User: The target is a sigma-70 family RNA polymerase sigma factor from Eubacteriales.

Target sequence: MYEDYEDYIAHYSKDLTRLCISLCGNVSDADDLFQETWYKAIKNFSKYKKDRPFDKWLFAICVNTYKDNLRLSYNKKRYLFRTEEEEKAFLNSVTYGEHEQAEEYLQLHRAIATLSKKLRITLTLFYFKDYTVKEISEILNIPEGTVKSRLNTARRIIKRRLENEK

Starting binder: MSVEELVSLLYEIFLFFVLFRIFYGEDTDDPELRERYRKAQEEYDALLDEVKEHLKKRARRRFRRR

In silico complex, binder last:
Amino acid sequence: MYEDYEDYIAHYSKDLTRLCISLCGNVSDADDLFQETWYKAIKNFSKYKKDRPFDKWLFAICVNTYKDNLRLSYNKKRYLFRTEEEEKAFLNSVTYGEHEQAEEYLQLHRAIATLSKKLRITLTLFYFKDYTVKEISEILNIPEGTVKSRLNTARRIIKRRLENEK
Amino acid sequence: MSVEELVSLLYEIFLFFVLFRIFYGEDTDDPELRERYRKAQEEYDALLDEVKEHLKKRARRRFRRR
């Protein structure tokens, strides 16, 4: 492999790390997604059209890799707690904010986990940084109206679940 | 902090961003809420710099061995 890929890695790894952590919620899955995404990007670099922003191309690869990983039935369970012990571990590990927020974070994580993969991916792209509906449309290769509809549905589901858990 | 703890904290701050923007953030004029969000962004950015170097180093090792 040519060393010129190091400049792309240096410039875009921060945002890719952000996306992988936000999609996966744990270091093992986030690291695997990060590494596999870069492997595919470098392997397919000749297909990258320079008139497209590199971050949009890279994140499309990341999302498609994440979807492929979820198609393997084993991987789709990693975003959910499997046992009461895992839920207790999450609550006990929460350090950001006041202790009362730990339950709210657990309920939000559960709400996000119940979303379909299309809704969850669209929500994550919108909230992991300040992407617009148009930018998400370009990453996912879907109409802007579909992005807006998915975000509205995802927000409605999340609001309903968090209000019912008061 | 271990990389596991850093990633867990980054994910918690991501959850904070989601909560804040869904419930408070679209048109808030409250300066206290805006300052809370700004401080969270600064903390997130600093922690992210630490984690990305761990992941970046692992990518380079994998490519050399493949």
């Amino acid at each position: 492999m040519y060393e010129d890929y190091e400049d792309y890695i240096a410039h875009y790894s921060k945002d890719l790390t952000r996306l992988c952590i936000s999609l996966c919620g744990n270091v093992s899955d986030a690291d695997d997604l990060f590494q596999e995404t870069w492997y595919k990007a470098i392997k397919n670099f000749s297909k990258y059209k320079k008139d497209r922003p590199f971050d949009k191309w890279l994140f499309a690869i990341c999302v498609n890799t994440y979807k492929d990983n979820l198609r393997l039935s084993y991987n789709k369970k990693r975003y959910l707690f499997r046992t009461e012990e895992e839920e207790k571990a999450f609550l006990n590990s929460v350090t950001y904010g006041e202790h009362e927020q730990a339950e709210e974070y657990l309920q939000l994580h559960r709400a996000i986990a119940t979303l379909s993969k299309k809704l969850r991916i669209t929500l994550t792209l919108f909230y992991f940084k300040d992407y617009t509906v148009k930018e998400i449309s370009e990453i996912l290769n879907i109409p802007e109206g579909t992005v807006k509809s998915r975000l509205n549905t995802a927000r409605r589901i999340i609001k309903r679940r968090l209000e019912n858990e008061k | 902090m271990s990389v596991e703890e850093l990633v867990s904290l980054l994910y918690e701050i991501f959850l904070f961003f989601v909560l804040f923007r869904i419930f408070y953030g679209e048109d808030t004029d409250d300066p206290e809420l805006r300052e809370r969000y700004r401080k969270a962004q600064e903390e997130y950015d600093a922690l992210l710099d630490e984690v990305k170097e761990h992941l970046k180093k692992r990518a380079r090792r994998r490519f050399r061995r493949r």

Reply: All structures and binding outcomes here are computed predictions, not measurements.

User: Do the binder replacements E12→A and V18→I together push predicted affinity up or down?

Reply: Up, by prediction, so this mutant becomes the reference, the design that further replacements build on. In the binder's first helix, E12 rests against target V94 and hydrogen-bonds to the backbone of target T95 and Y96, whereas A12 only grazes the target. I18 keeps the valine's contacts with target L108 and Y127. Binder I13, F16 and E43 all lose target Y96. These contacts don't explain the gain, and neither replacement can be credited alone.

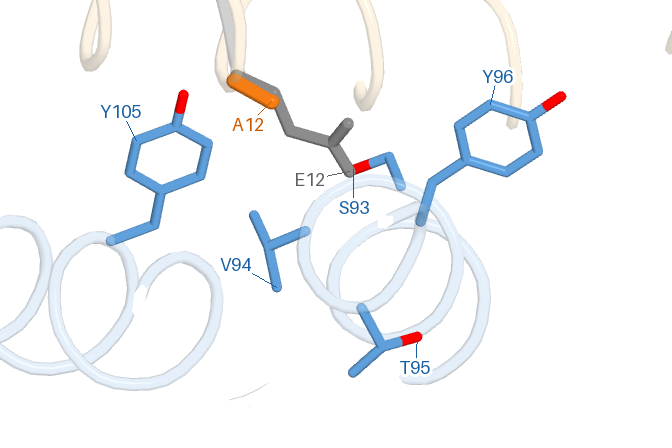
E12→A near target S93, V94, T95, Y96 and Y105, with the old side chain gray, the new one orange and target residues blue. The close-ups each come from a single predicted structure, whose polar contacts are dashed; the text follows the consensus of the predictions, so the two can differ.

User: Is the Y11→I mutant expected to bind less well than the reference?

Reply: Yes, it is predicted to bind less well and is dropped. Y11, in the first helix, lies against target S22, G25, F90 and H109 and hydrogen-bonds to that histidine. Isoleucine touches target I21, G25, N26 and F90 but loses S22 and H109, probably because it lacks tyrosine's reach and hydroxyl.

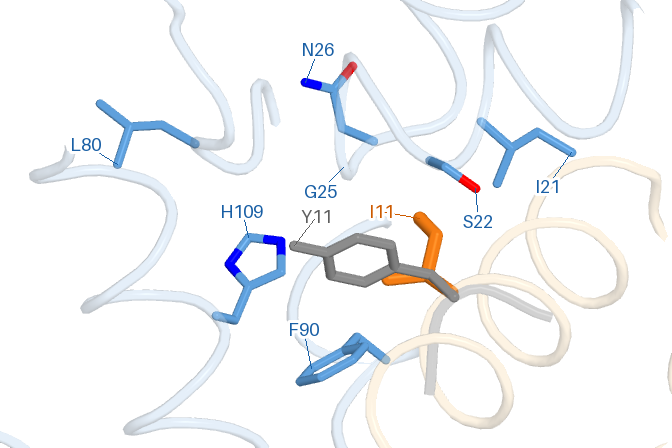
Y11→I among target I21, S22, G25, N26, F90 and H109.

User: Relative to the reference, is the mutant with F14→N and R58→K modelled as tighter or looser?

Reply: Looser in the model, so neither is kept. F14, in the first helix, nestles among target S22, T124, Y127 and F128. Asparagine hydrogen-bonds to target S22 but otherwise holds only F128. In the second helix, K58 preserves the arginine's salt bridge to target D31. Lost aromatic packing is the likelier cause, though the two effects aren't separated.

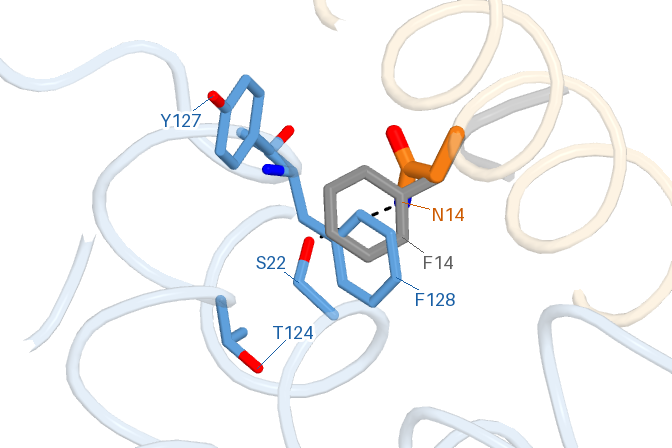
F14→N beside target S22, T124, Y127 and F128.

User: Which way does A59→H move the computed affinity?

Reply: Neither direction, the prediction suggests, and the reference stands. A59, in the second helix, touches target F34, while histidine finds no stable partner. Binder L55 also loses target T17 and F34, and binder Y11 loses target S22. The contacts don't show why these losses are tolerated.

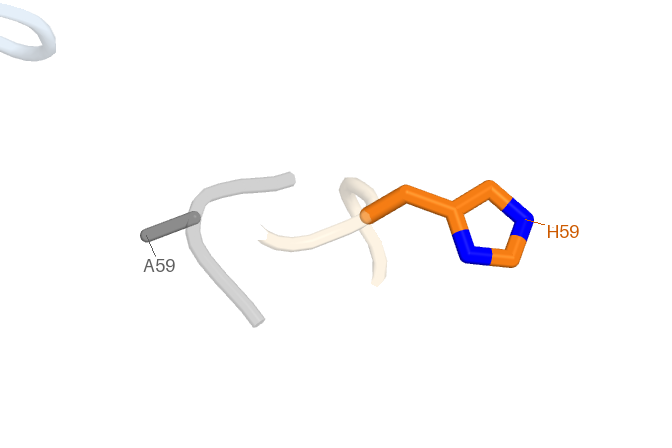
A59→H with the old binder laid onto the new pose and no target residue near enough to draw.

User: Does the mutant with R60→E and R62→K bind less well in the model?

Reply: No, it is predicted to bind about as well, and the reference is unchanged. Late in the second helix, R60 only brushes target E6 and I9, and glutamate makes no lasting contact. R62 leans on target Q35, which lysine hardly reaches. Neither arginine appears to contribute much here.

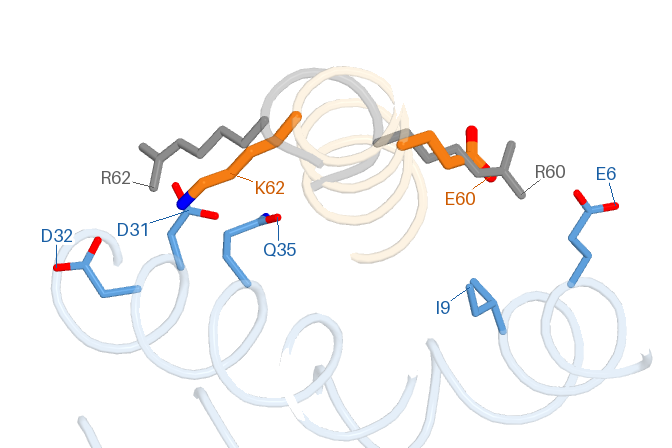
R60→E and R62→K with target E6, I9, D31, D32 and Q35.

User: Is a mutant carrying E5→N and L10→F predicted to be tighter or looser?

Reply: Far looser, by prediction, and it is discarded. Both positions are in the first helix. Binder position 5 only skims the target with either side chain. L10 sits against target I21, and the larger phenylalanine also reaches target R18. Meanwhile, binder D45 loses its salt bridge to target K14, and binder Y44 gains a hydrogen bond to the backbone of target F128. The ring may disturb the fit nearby, but this pair alone can't establish that.

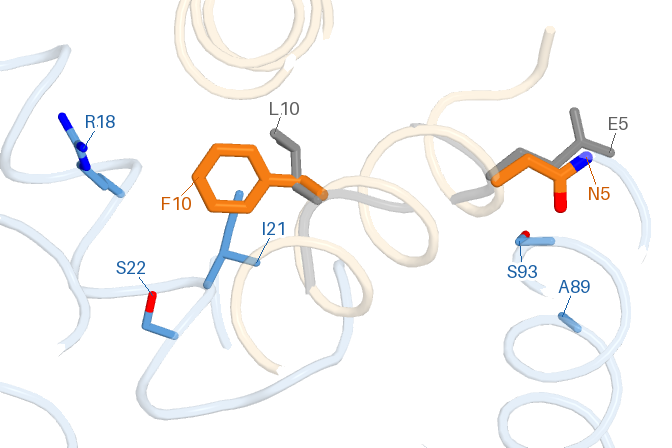
L10→F and E5→N with target R18, I21, S22, A89 and S93.

User: Would R21→F with F63→Y raise or lower the expected affinity?

Reply: The expected affinity falls steeply, so the reference stays. In the first helix, F21 keeps the arginine's contact with target Y127 and adds F126. In the second, F63 touches target I42, while tyrosine adds target W38 and Y39 and hydrogen-bonds to the backbone of target Q35 and Y39. However, binder Y11, F14 and I22 lose target S22, F128 and R155, respectively. The local gains may come at the expense of the first helix's fit, with neither replacement singled out.

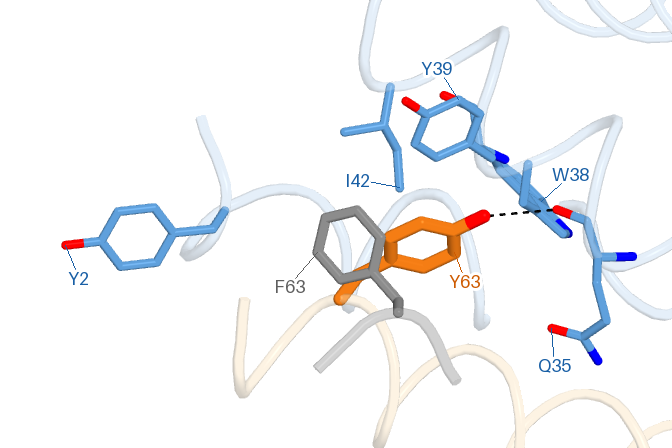
F63→Y among target Y2, Q35, W38, Y39 and I42.

User: Is L48→Y predicted to weaken binding compared with the reference?

Reply: Yes, modelled binding is weaker, and leucine stays. L48, in the second helix, fits against target K14, T17 and R18. Tyrosine trades target R18 for S13 and hydrogen-bonds to the backbone of target K14. Binder D49 and K52 both lose that lysine, although binder D45 gains a salt bridge to target R18. The bulkier ring seems to unsettle its neighbours.

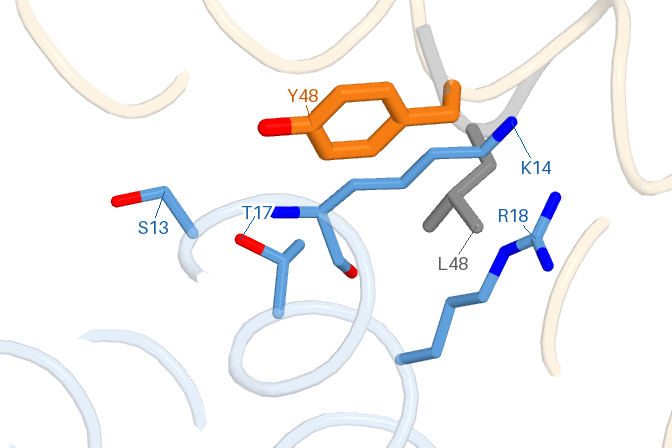
L48→Y beside target S13, K14, T17 and R18.

User: Does Y11→N give a tighter or a looser predicted complex?

Reply: A much looser one is predicted, so it is set aside. Asparagine holds only target G25, through packing and a hydrogen bond to its backbone. Tyrosine's contacts with target S22, F90 and H109 all disappear, suggesting that a short polar side chain cannot span this site.

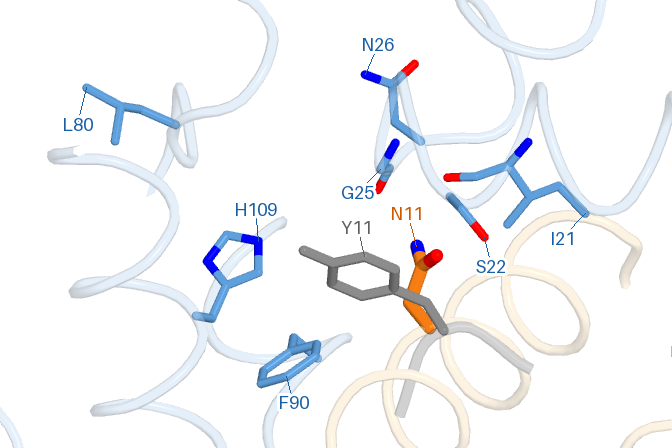
Y11→N with target S22, G25, F90 and H109.

User: Do Y11→L and D49→Q together send computed affinity up or down?

Reply: Sharply down in the prediction, and neither is carried forward. Leucine touches target I21, G25 and F90 but, like isoleucine and asparagine, misses S22 and H109. In the second helix, neutral Q49 gives up the aspartate's salt bridge to target K14 and finds no steady substitute. Either loss could matter, and their shares are unknown.

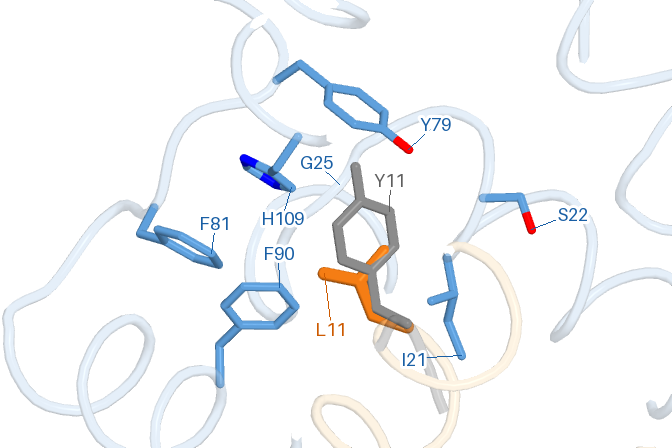
Y11→L among target I21, S22, G25, F90 and H109.

User: Is the mutant with L10→F alone expected to bind less well?

Reply: Yes, far less well by prediction, so L10 remains. Phenylalanine again adds target R18 to the contact with I21, and binder D45 again loses its salt bridge to target K14. Binder K56 also loses target S13. This replacement therefore suffices for a large predicted drop without E5→N, perhaps because the ring is too bulky for the space.

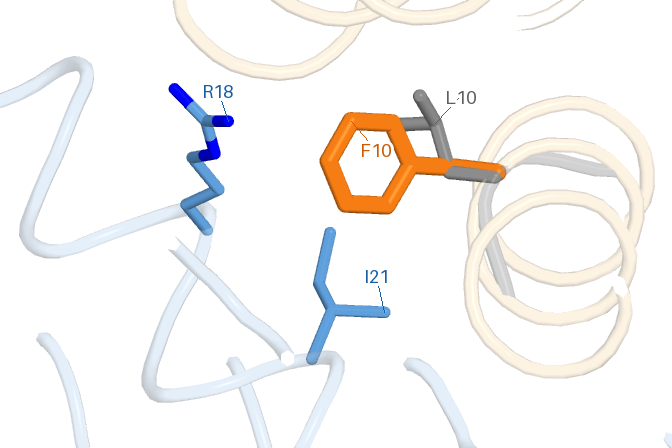
L10→F next to target R18 and I21.

User: Against the reference, is K56→I modelled as tighter or looser?

Reply: Tighter in the model, and this mutant becomes the new reference. K56, in the second helix, lies against target I9 and S13. Isoleucine keeps both and adds target F34, while binder R60 gains contact with target Y2. A branched hydrocarbon probably suits this largely nonpolar patch better than a charged lysine does.

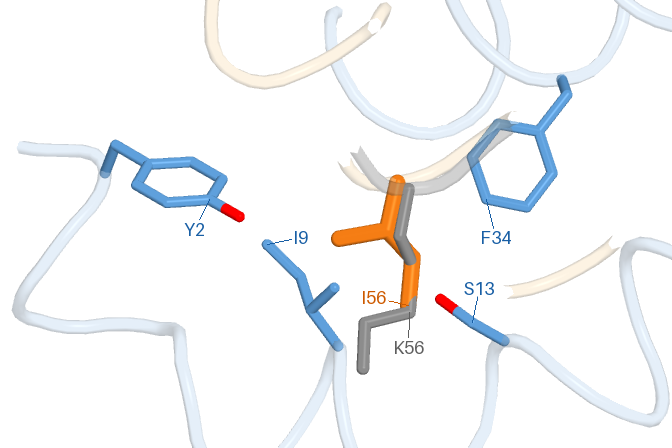
K56→I among target Y2, I9, S13 and F34.

User: Does E4→D shift predicted affinity up or down?

Reply: Neither way, according to the prediction, so E4 is retained. Near the start of the first helix, both acids rest on target V27. Shortening the side chain preserves the charge and the contact, which may be why so little changes.

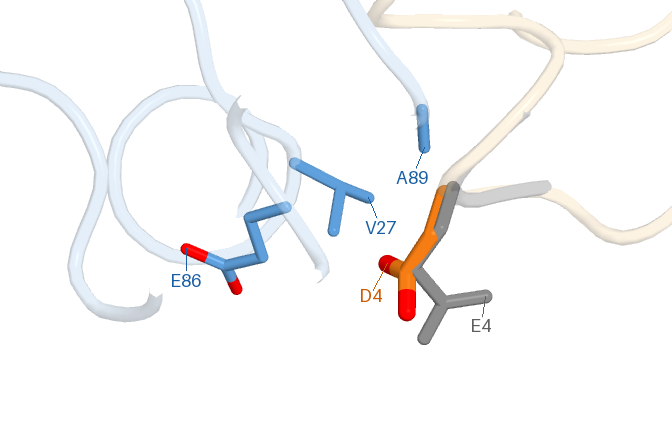
E4→D with target V27, E86 and A89.

User: Does the D45→N mutant bind less well in the model?

Reply: No, predicted binding is about the same, and the reference holds. D45, in the second helix, forms a salt bridge with target K14, whereas asparagine only grazes target K14 and R18. Binder S8 also loses target F90. The bridge looks dispensable, so its loss alone is unlikely to explain the L10→F result.

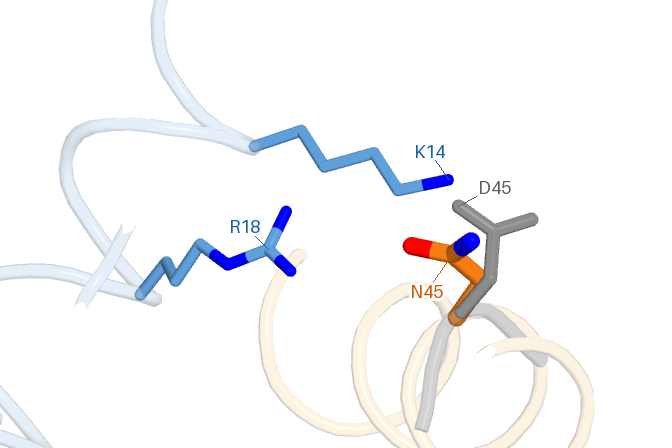
D45→N near target K14 and R18.

User: With R36→A and R60→L, should the predicted binding be tighter or looser?

Reply: Neither, as computed affinity roughly matches the reference, which is kept. Binder position 36, in the second helix, has no stable target contact before or after. R60 packs against and hydrogen-bonds to target Y2, while leucine merely brushes target I9. Binder R21 gains a hydrogen bond to the backbone of target F126. That may compensate, or the lost contact may matter little.

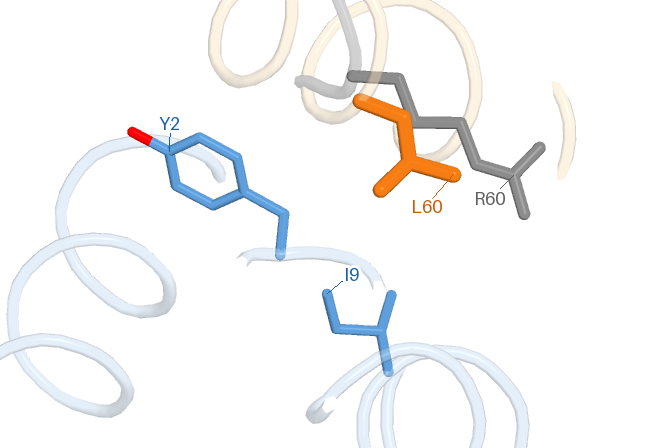
R60→L beside target Y2 and I9.

User: Is R36→E expected to raise or lower affinity?

Reply: Neither, as far as the prediction shows, so it isn't adopted. Glutamate, like arginine, has no lasting target partner here, which probably explains why reversing the charge has so little effect.

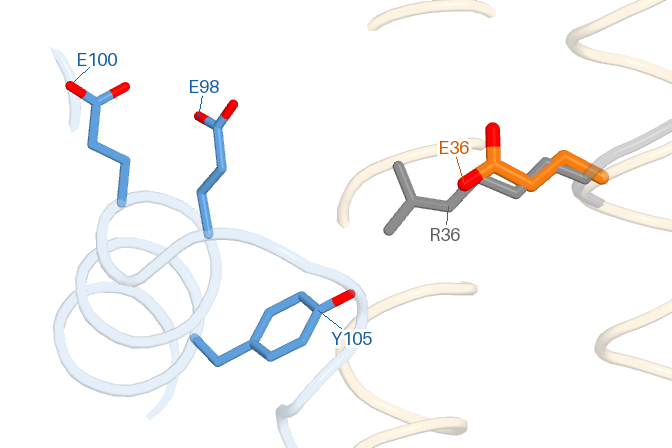
R36→E with target E98, E100 and Y105.

User: Which design comes out best overall?

Reply: The one carrying E12→A, V18→I and K56→I. It is predicted to bind far better than the starting binder, and its interface is modelled with confidence.

Final binder: MSVEELVSLLYAIFLFFILFRIFYGEDTDDPELRERYRKAQEEYDALLDEVKEHLIKRARRRFRRR

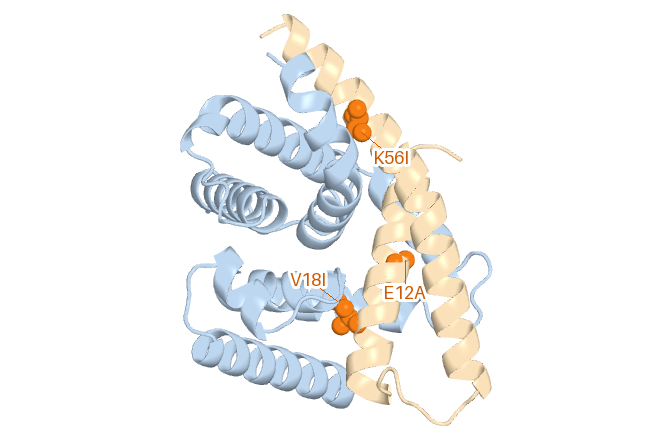
The whole final complex, with the target pale blue, the binder pale orange and the side chains from E12→A, V18→I and K56→I as orange spheres.

User: What does this target want from a binder?

Reply: The predictions favor two helices with well-fitted nonpolar faces. On the first, they favor tyrosine at binder position 11, reaching target H109, and leucine rather than phenylalanine at 10, against target I21. Phenylalanine at 14, beside target Y127 and F128, also looks important, though that evidence comes from a double mutant. Small A12 and hydrophobic I18 are favored as a pair.

On the second helix, they favor leucine at 48, against target K14, T17 and R18, and isoleucine at 56, against target I9 and F34. Binder D49 and R58 form salt bridges to target K14 and D31, but their separate value is untested. Binder positions 4, 36, 45, 59, 60 and 62 tolerate the replacements tried.

The predictions argue against shrinking binder Y11, putting aromatic rings at 10 or 48, and combining R21→F with F63→Y. Extra local contacts are a poor guide here, since bulkier side chains can gain them while other residues lose theirs and predicted binding weakens.